# Side-chain substitutions in a minibinder against a Roadblock/LAMTOR2 protein

Our starting design was a 79-residue minibinder that rested two helices against its target, a Roadblock/LAMTOR2 domain-containing protein from Thermaceae.

Starting design: MTKEEIIAVLEAKIEAHHQEMLKVVLPLRAESDEYLNQGNDEKAIEVDDKIIKAYKKWSNQVAPYFAEIMQLKKEIANS

Target: MAYLTGLSALGVDQAVFTGMDGLVIEALGQGPPSAEALAAELAALARRMDPLAQALGGKVLRFTLATEDREVLAVRVGEFLLGAVVHRGLNRKAVGQELSRIALRLEEAWREG

Modelled complex:
Amino acid sequence: MAYLTGLSALGVDQAVFTGMDGLVIEALGQGPPSAEALAAELAALARRMDPLAQALGGKVLRFTLATEDREVLAVRVGEFLLGAVVHRGLNRKAVGQELSRIALRLEEAWREG
Amino acid sequence: MTKEEIIAVLEAKIEAHHQEMLKVVLPLRAESDEYLNQGNDEKAIEVDDKIIKAYKKWSNQVAPYFAEIMQLKKEIANS
Repeated sequence: MAYLTGLSALGVDQAVFTGMDGLVIEALGQGPPSAEALAAELAALARRMDPLAQALGGKVLRFTLATEDREVLAVRVGEFLLGAVVHRGLNRKAVGQELSRIALRLEEAWREG
Repeated sequence: MTKEEIIAVLEAKIEAHHQEMLKVVLPLRAESDEYLNQGNDEKAIEVDDKIIKAYKKWSNQVAPYFAEIMQLKKEIANS
């Protein structure tokens, strides 16, 4: 959970730190879906949105997906994706802020590497 | 070679580099998981930072291949 630790206190159901290849680096919580399935599906969705993002002048930086009961917040940093699964009604703003903090930490590690 | 064949060769090179990266990353992921199981978040982050570096190395190695693929796909679409 090292990079994902701060999400634990916010009541998220699951979180993943994954490569865009779908490889899980860190995971928090339990599914369904499994951490591996969640990572693979989020990475595939991010890649599938690349043509639209390119038409909009960039790359996908973030996206959300909501069902009746749950929502996924996803943030891309370089070759990585961060995802958090929350029940609807949870403080989405706090979760989004924590994801942004983790993303900045990843960007710093990416720049220094 | 056709443009499609050249794209296939470039994609194979990208995948070969990715497999070499995974040989480095998978043991590091196992090491990071062990530190997490011990509650040693500081060490786990240090190991995960090495994983991040390996991905960056891969990304830098394959960036020219992706650029060439994109140019070839543009040429195909415009032919």

The binder's first helix ran past the target's loop residues D21, L23 and V24 and reached its N-terminus. The second crossed the target's Y3, strand residues F17, I25 and F80, and a helix carrying W110. Every structure and effect on binding here came from computation, with nothing measured experimentally. Each variant made one substitution in the running best.

## R29->K

We begin in the binder's first helix, where R29 touched target L23 and hydrogen-bonded to the backbone of target V24. In the presence of R29->K, predicted binding appeared enhanced, and this variant became the running best.

Lysine kept both interactions and also nestled against V24. Elsewhere, binder I52 reached target L106, while binder K56 lost a hydrogen bond to target R111. Perhaps the slimmer side chain fitted this loop better.

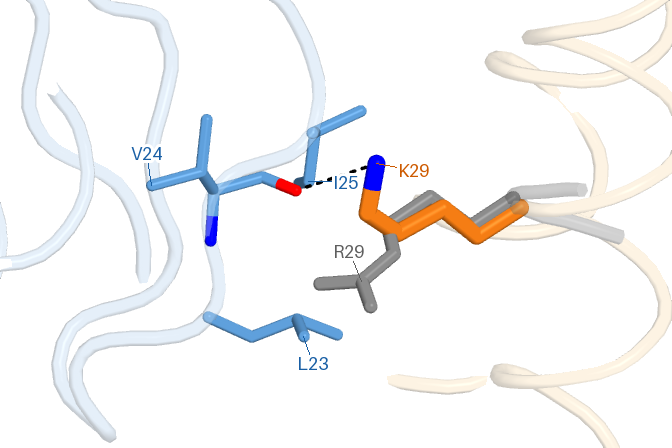
R29->K beside target L23, V24 and I25, with the old side chain gray, the new one orange and target residues blue. In every panel, a dashed line is a polar contact in that particular model; the text follows the consensus of the predictions, so the two can differ.

## I45->M

On the binder's second helix, I45 lay against target A2 and Y3. Against the running best, I45->M likely tied on predicted binding and was left behind. Methionine touched the same pair, so its flexibility apparently added little.

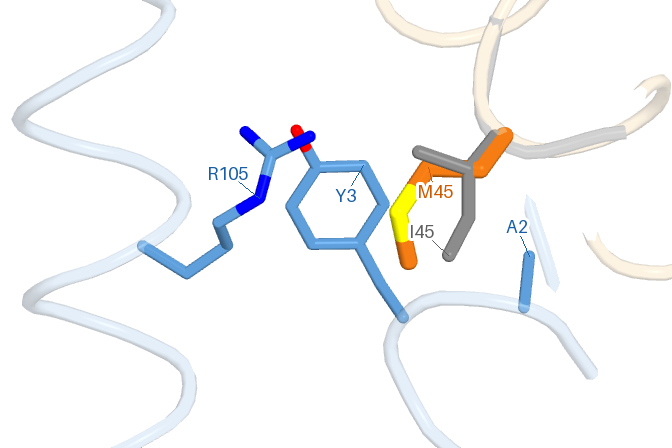
I45->M with target A2, Y3 and R105.

## K56->N

Farther along that helix, binder K56 hydrogen-bonded to the backbone of target W110 and leaned on W110 and G113. The bottom line on K56->N was far poorer predicted binding, so lysine stayed.

Asparagine still touched W110 but lost the hydrogen bond and the G113 contact, while binder S59 switched from target W110 to E79. The shorter side chain probably could not reach the backbone oxygen.

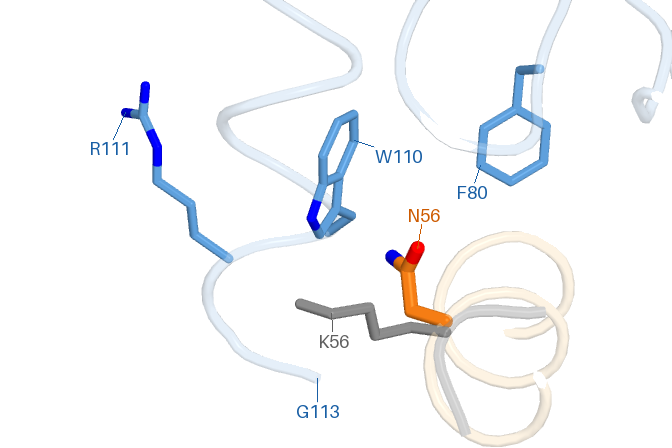
K56->N with target F80, W110, R111 and G113.

## K56->I

The next variant put isoleucine in place of that lysine, the binder's link to target W110 and G113. With K56->I present, modelled binding appeared greatly diminished, and the variant was set aside.

Isoleucine touched only W110, and the binder also lost contacts with target M1, A2 and A109. A hydrocarbon side chain cannot donate a hydrogen bond, which suggested that packing alone was insufficient here.

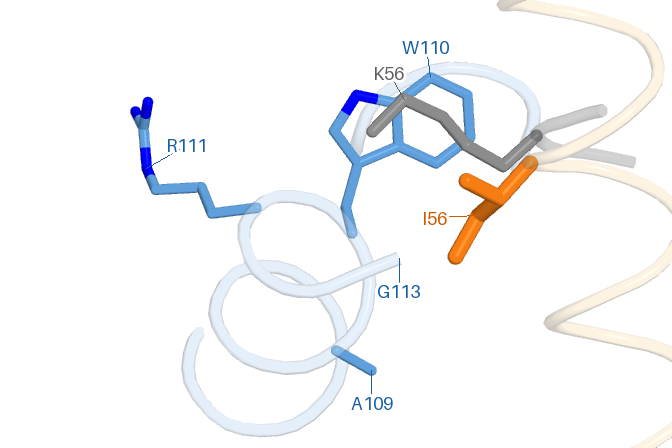
K56->I with target A109, W110, R111 and G113.

## K56->E

Glutamate then reversed the charge of binder K56, beside the backbone of target W110. Against the running best, K56->E likely lost heavily on predicted binding and was dropped.

This variant could not be placed reliably, leaving its contacts unknown. Plausibly, a carboxylate was unwelcome near the backbone oxygens at the end of the target's helix.

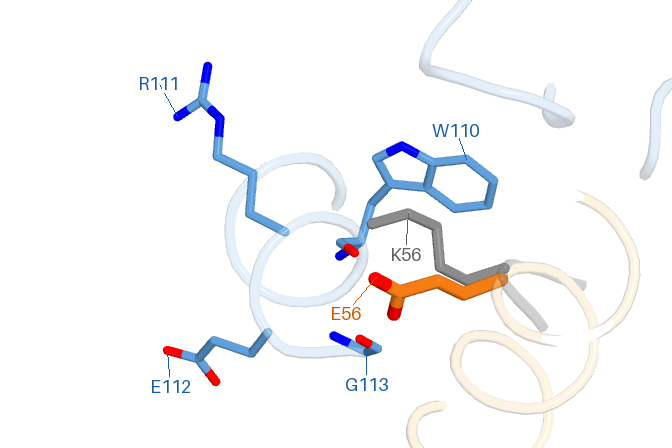
K56->E laid onto the earlier design's pose, with target W110, R111, E112 and G113.

## I45->K

Back at binder I45, next to target A2 and Y3, lysine introduced a positive charge. The bottom line on I45->K was essentially unaffected predicted binding, so isoleucine remained.

Lysine touched target M1, Y3 and R105, while binder L36 let go of M1. Repulsion from the positive R105 may have offset any new packing.

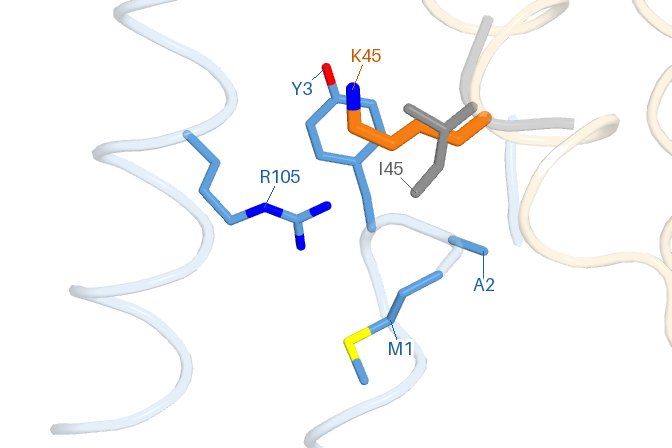
I45->K with target M1, A2, Y3 and R105.

## Y55->L

Binder Y55, in the second helix, sat against target G19, D21 and F80 and hydrogen-bonded to D21. In the presence of Y55->L, predicted binding appeared sharply diminished, and tyrosine was retained.

Leucine met target F17, I25 and F80 in a shifted pose, and binder K29 traded its backbone hydrogen bond from target V24 to I25. Tyrosine probably anchored the pose, though this substitution could not separate the ring's contribution from the hydroxyl's.

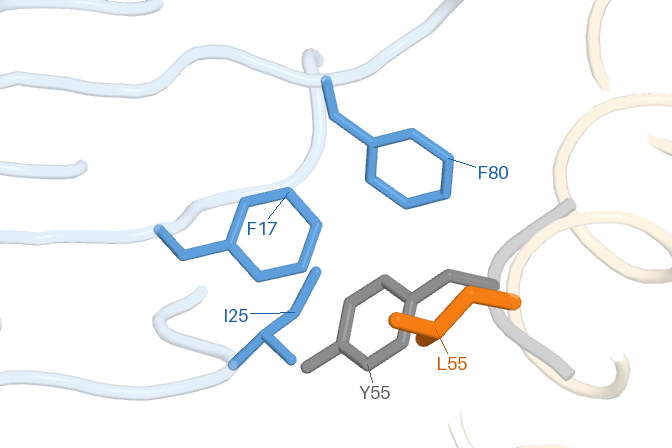
Y55->L with target F17, I25 and F80, the old binder laid onto the new pose.

## D48->I

Two turns earlier, binder D48 touched target Y3, I25 and E26, with the two acids close together. Against the running best, D48->I likely won on predicted binding, and it was carried forward alongside K29.

Isoleucine settled against target Y3, F17 and I25, although binder D41, I45 and I51 each gave up some packing. The likely explanation was relief of charge repulsion together with a better match to a hydrophobic patch.

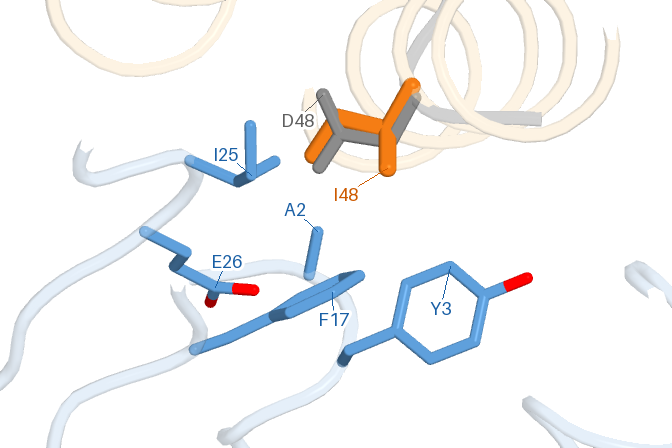
D48->I with target A2, Y3, F17, I25 and E26.

## D41->N

Early in the second helix, binder D41 now touched target M1 and hydrogen-bonded to its backbone. For D41->N, the bottom line was no real change in expected binding, and aspartate stayed. Asparagine preserved both interactions, suggesting that the charge was dispensable.

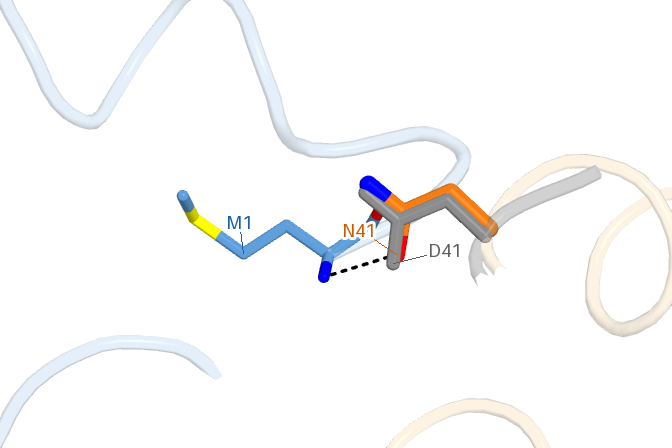
D41->N with target M1.

## L36->K

Binder L36 also touched target M1, from the first helix. With L36->K present, computed binding appeared unaffected, and the substitution was not kept.

Lysine instead lay against target E26 and hydrogen-bonded to the backbone of target I25, while binder K56 slipped off target G113. The gains and losses may simply have balanced.

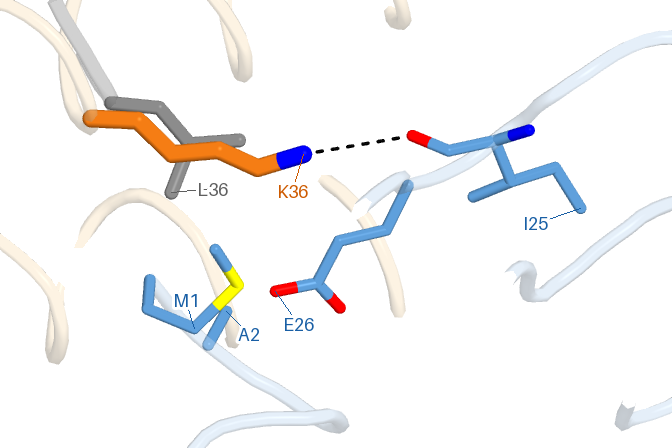
L36->K with target M1, A2, I25 and E26.

## M70->T

Late in the second helix, binder M70 just grazed target Q54. Against the running best, M70->T likely tied on predicted binding, so methionine remained. Threonine made no consistent target contact, and the position was probably too peripheral to matter.

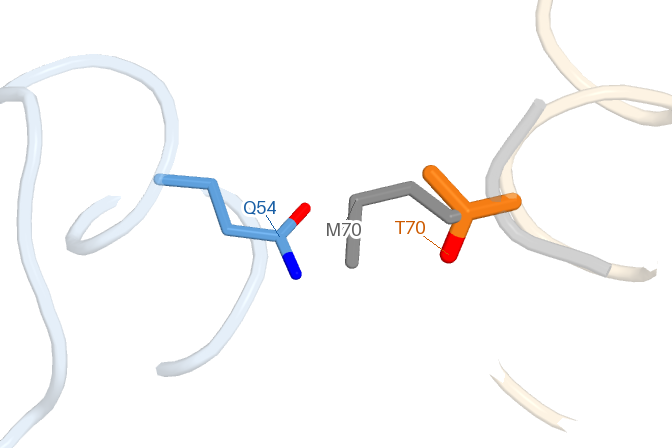
M70->T with target Q54.

## D49->I

Binder D49, also in the second helix, hydrogen-bonded to target Y3. The bottom line on D49->I was about the same predicted binding, and the running best stood.

Isoleucine only brushed target Y3 and A109, while Y3 gained contact with binder I45 and lost it with binder I52. Either the hydrogen bond was worth little or repacking compensated.

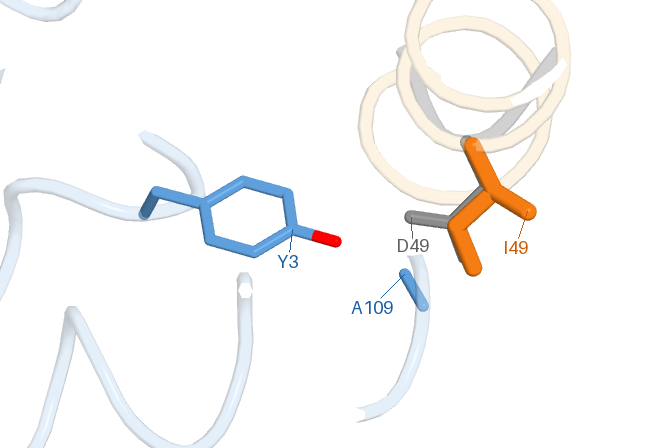
D49->I with target Y3 and A109.

## I51->M

Nearby, binder I51 made only glancing contact with target I25. In the presence of I51->M, modelled binding appeared unaffected, and isoleucine stayed. Methionine rested more fully on I25, perhaps redundantly, since binder I48 already covered that residue.

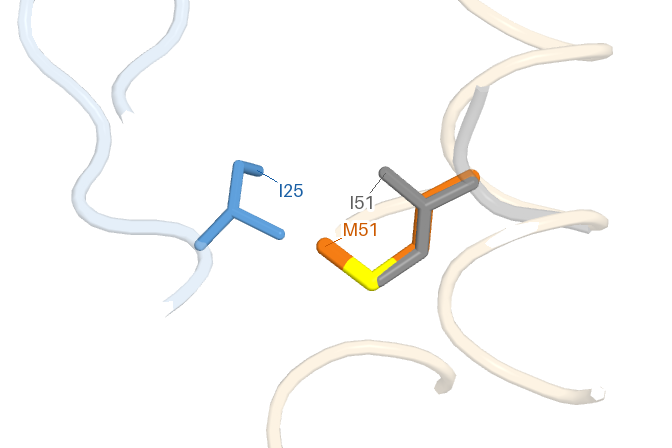
I51->M with target I25.

## K56->R

We return to binder K56, still touching target W110 and G113 and bonded to the W110 backbone. Against the running best, K56->R likely tied on predicted binding and was not adopted.

Arginine reproduced all those interactions. Set beside asparagine, isoleucine and glutamate, it suggested that this site needed a long, positively charged hydrogen-bond donor.

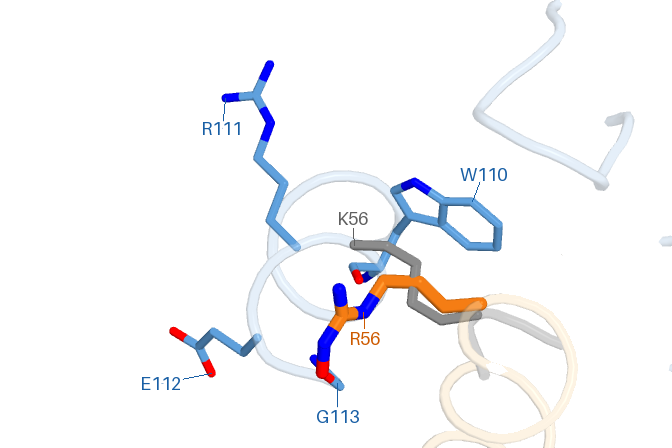
K56->R with target W110, R111, E112 and G113.

## I51->Q

Glutamine brought a polar group to where binder I51 skimmed target I25. For I51->Q, the bottom line was effectively unchanged predicted binding, and the variant was left behind.

Glutamine touched I25 just as lightly, consistent with a tolerant edge position. Binder K56 and S59 gained hydrogen bonds to target G113 and E79, respectively, possibly offset by lost packing.

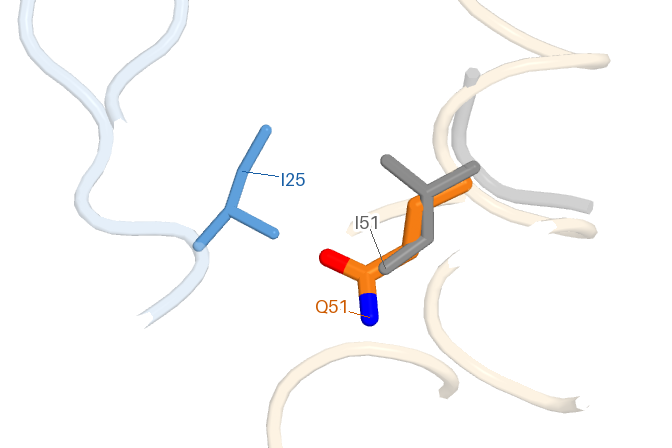
I51->Q with target I25.

## K53->L

Binder K53, in the second helix, rested against target loop residue G113. With K53->L present, predicted binding appeared unaffected, so lysine stayed. Leucine kept the contact, which apparently required no charge.

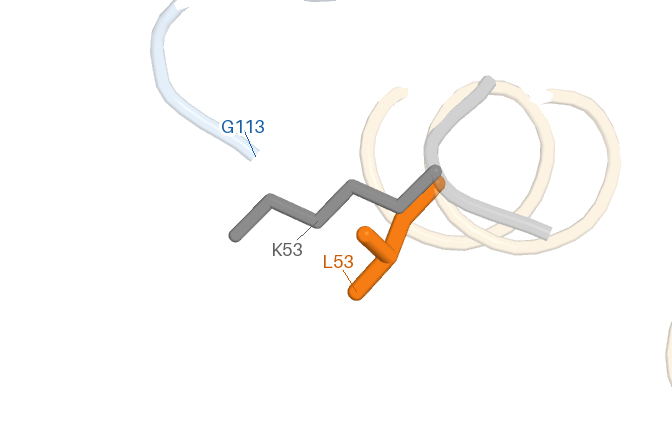
K53->L with target G113.

## R29->K with D48->I

The overall best design carried these two substitutions. It was predicted to bind far better than the start, and its interface was modelled with confidence.

Final design: MTKEEIIAVLEAKIEAHHQEMLKVVLPLKAESDEYLNQGNDEKAIEVIDKIIKAYKKWSNQVAPYFAEIMQLKKEIANS

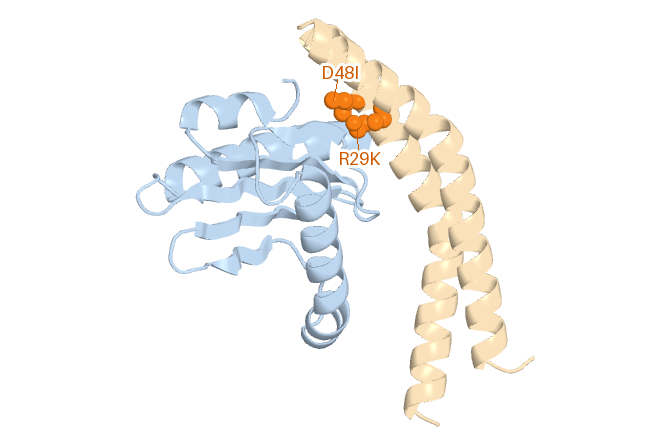
The whole final complex, target pale blue and binder pale orange, with the side chains from R29->K and D48->I as orange spheres.

So what did this target want from a binder? The predictions favored a hydrophobic center, with binder I48 against target Y3, F17 and I25. Beside it, binder I52 lay among target Y3, F17, F80 and W110, although that position was never varied.

Around this center, they favored lysine over arginine at binder position 29, by the target's V24 backbone; tyrosine at 55, reaching target D21; and lysine or arginine at 56, reaching the target's W110 backbone. Binder positions 36, 41, 45, 49, 51, 53 and 70 tolerated the substitutions tried, without clear benefit.

The predictions argued against aspartate at binder position 48, close to target E26, and most strongly against leucine at 55 or a short polar, hydrophobic or acidic side chain at 56.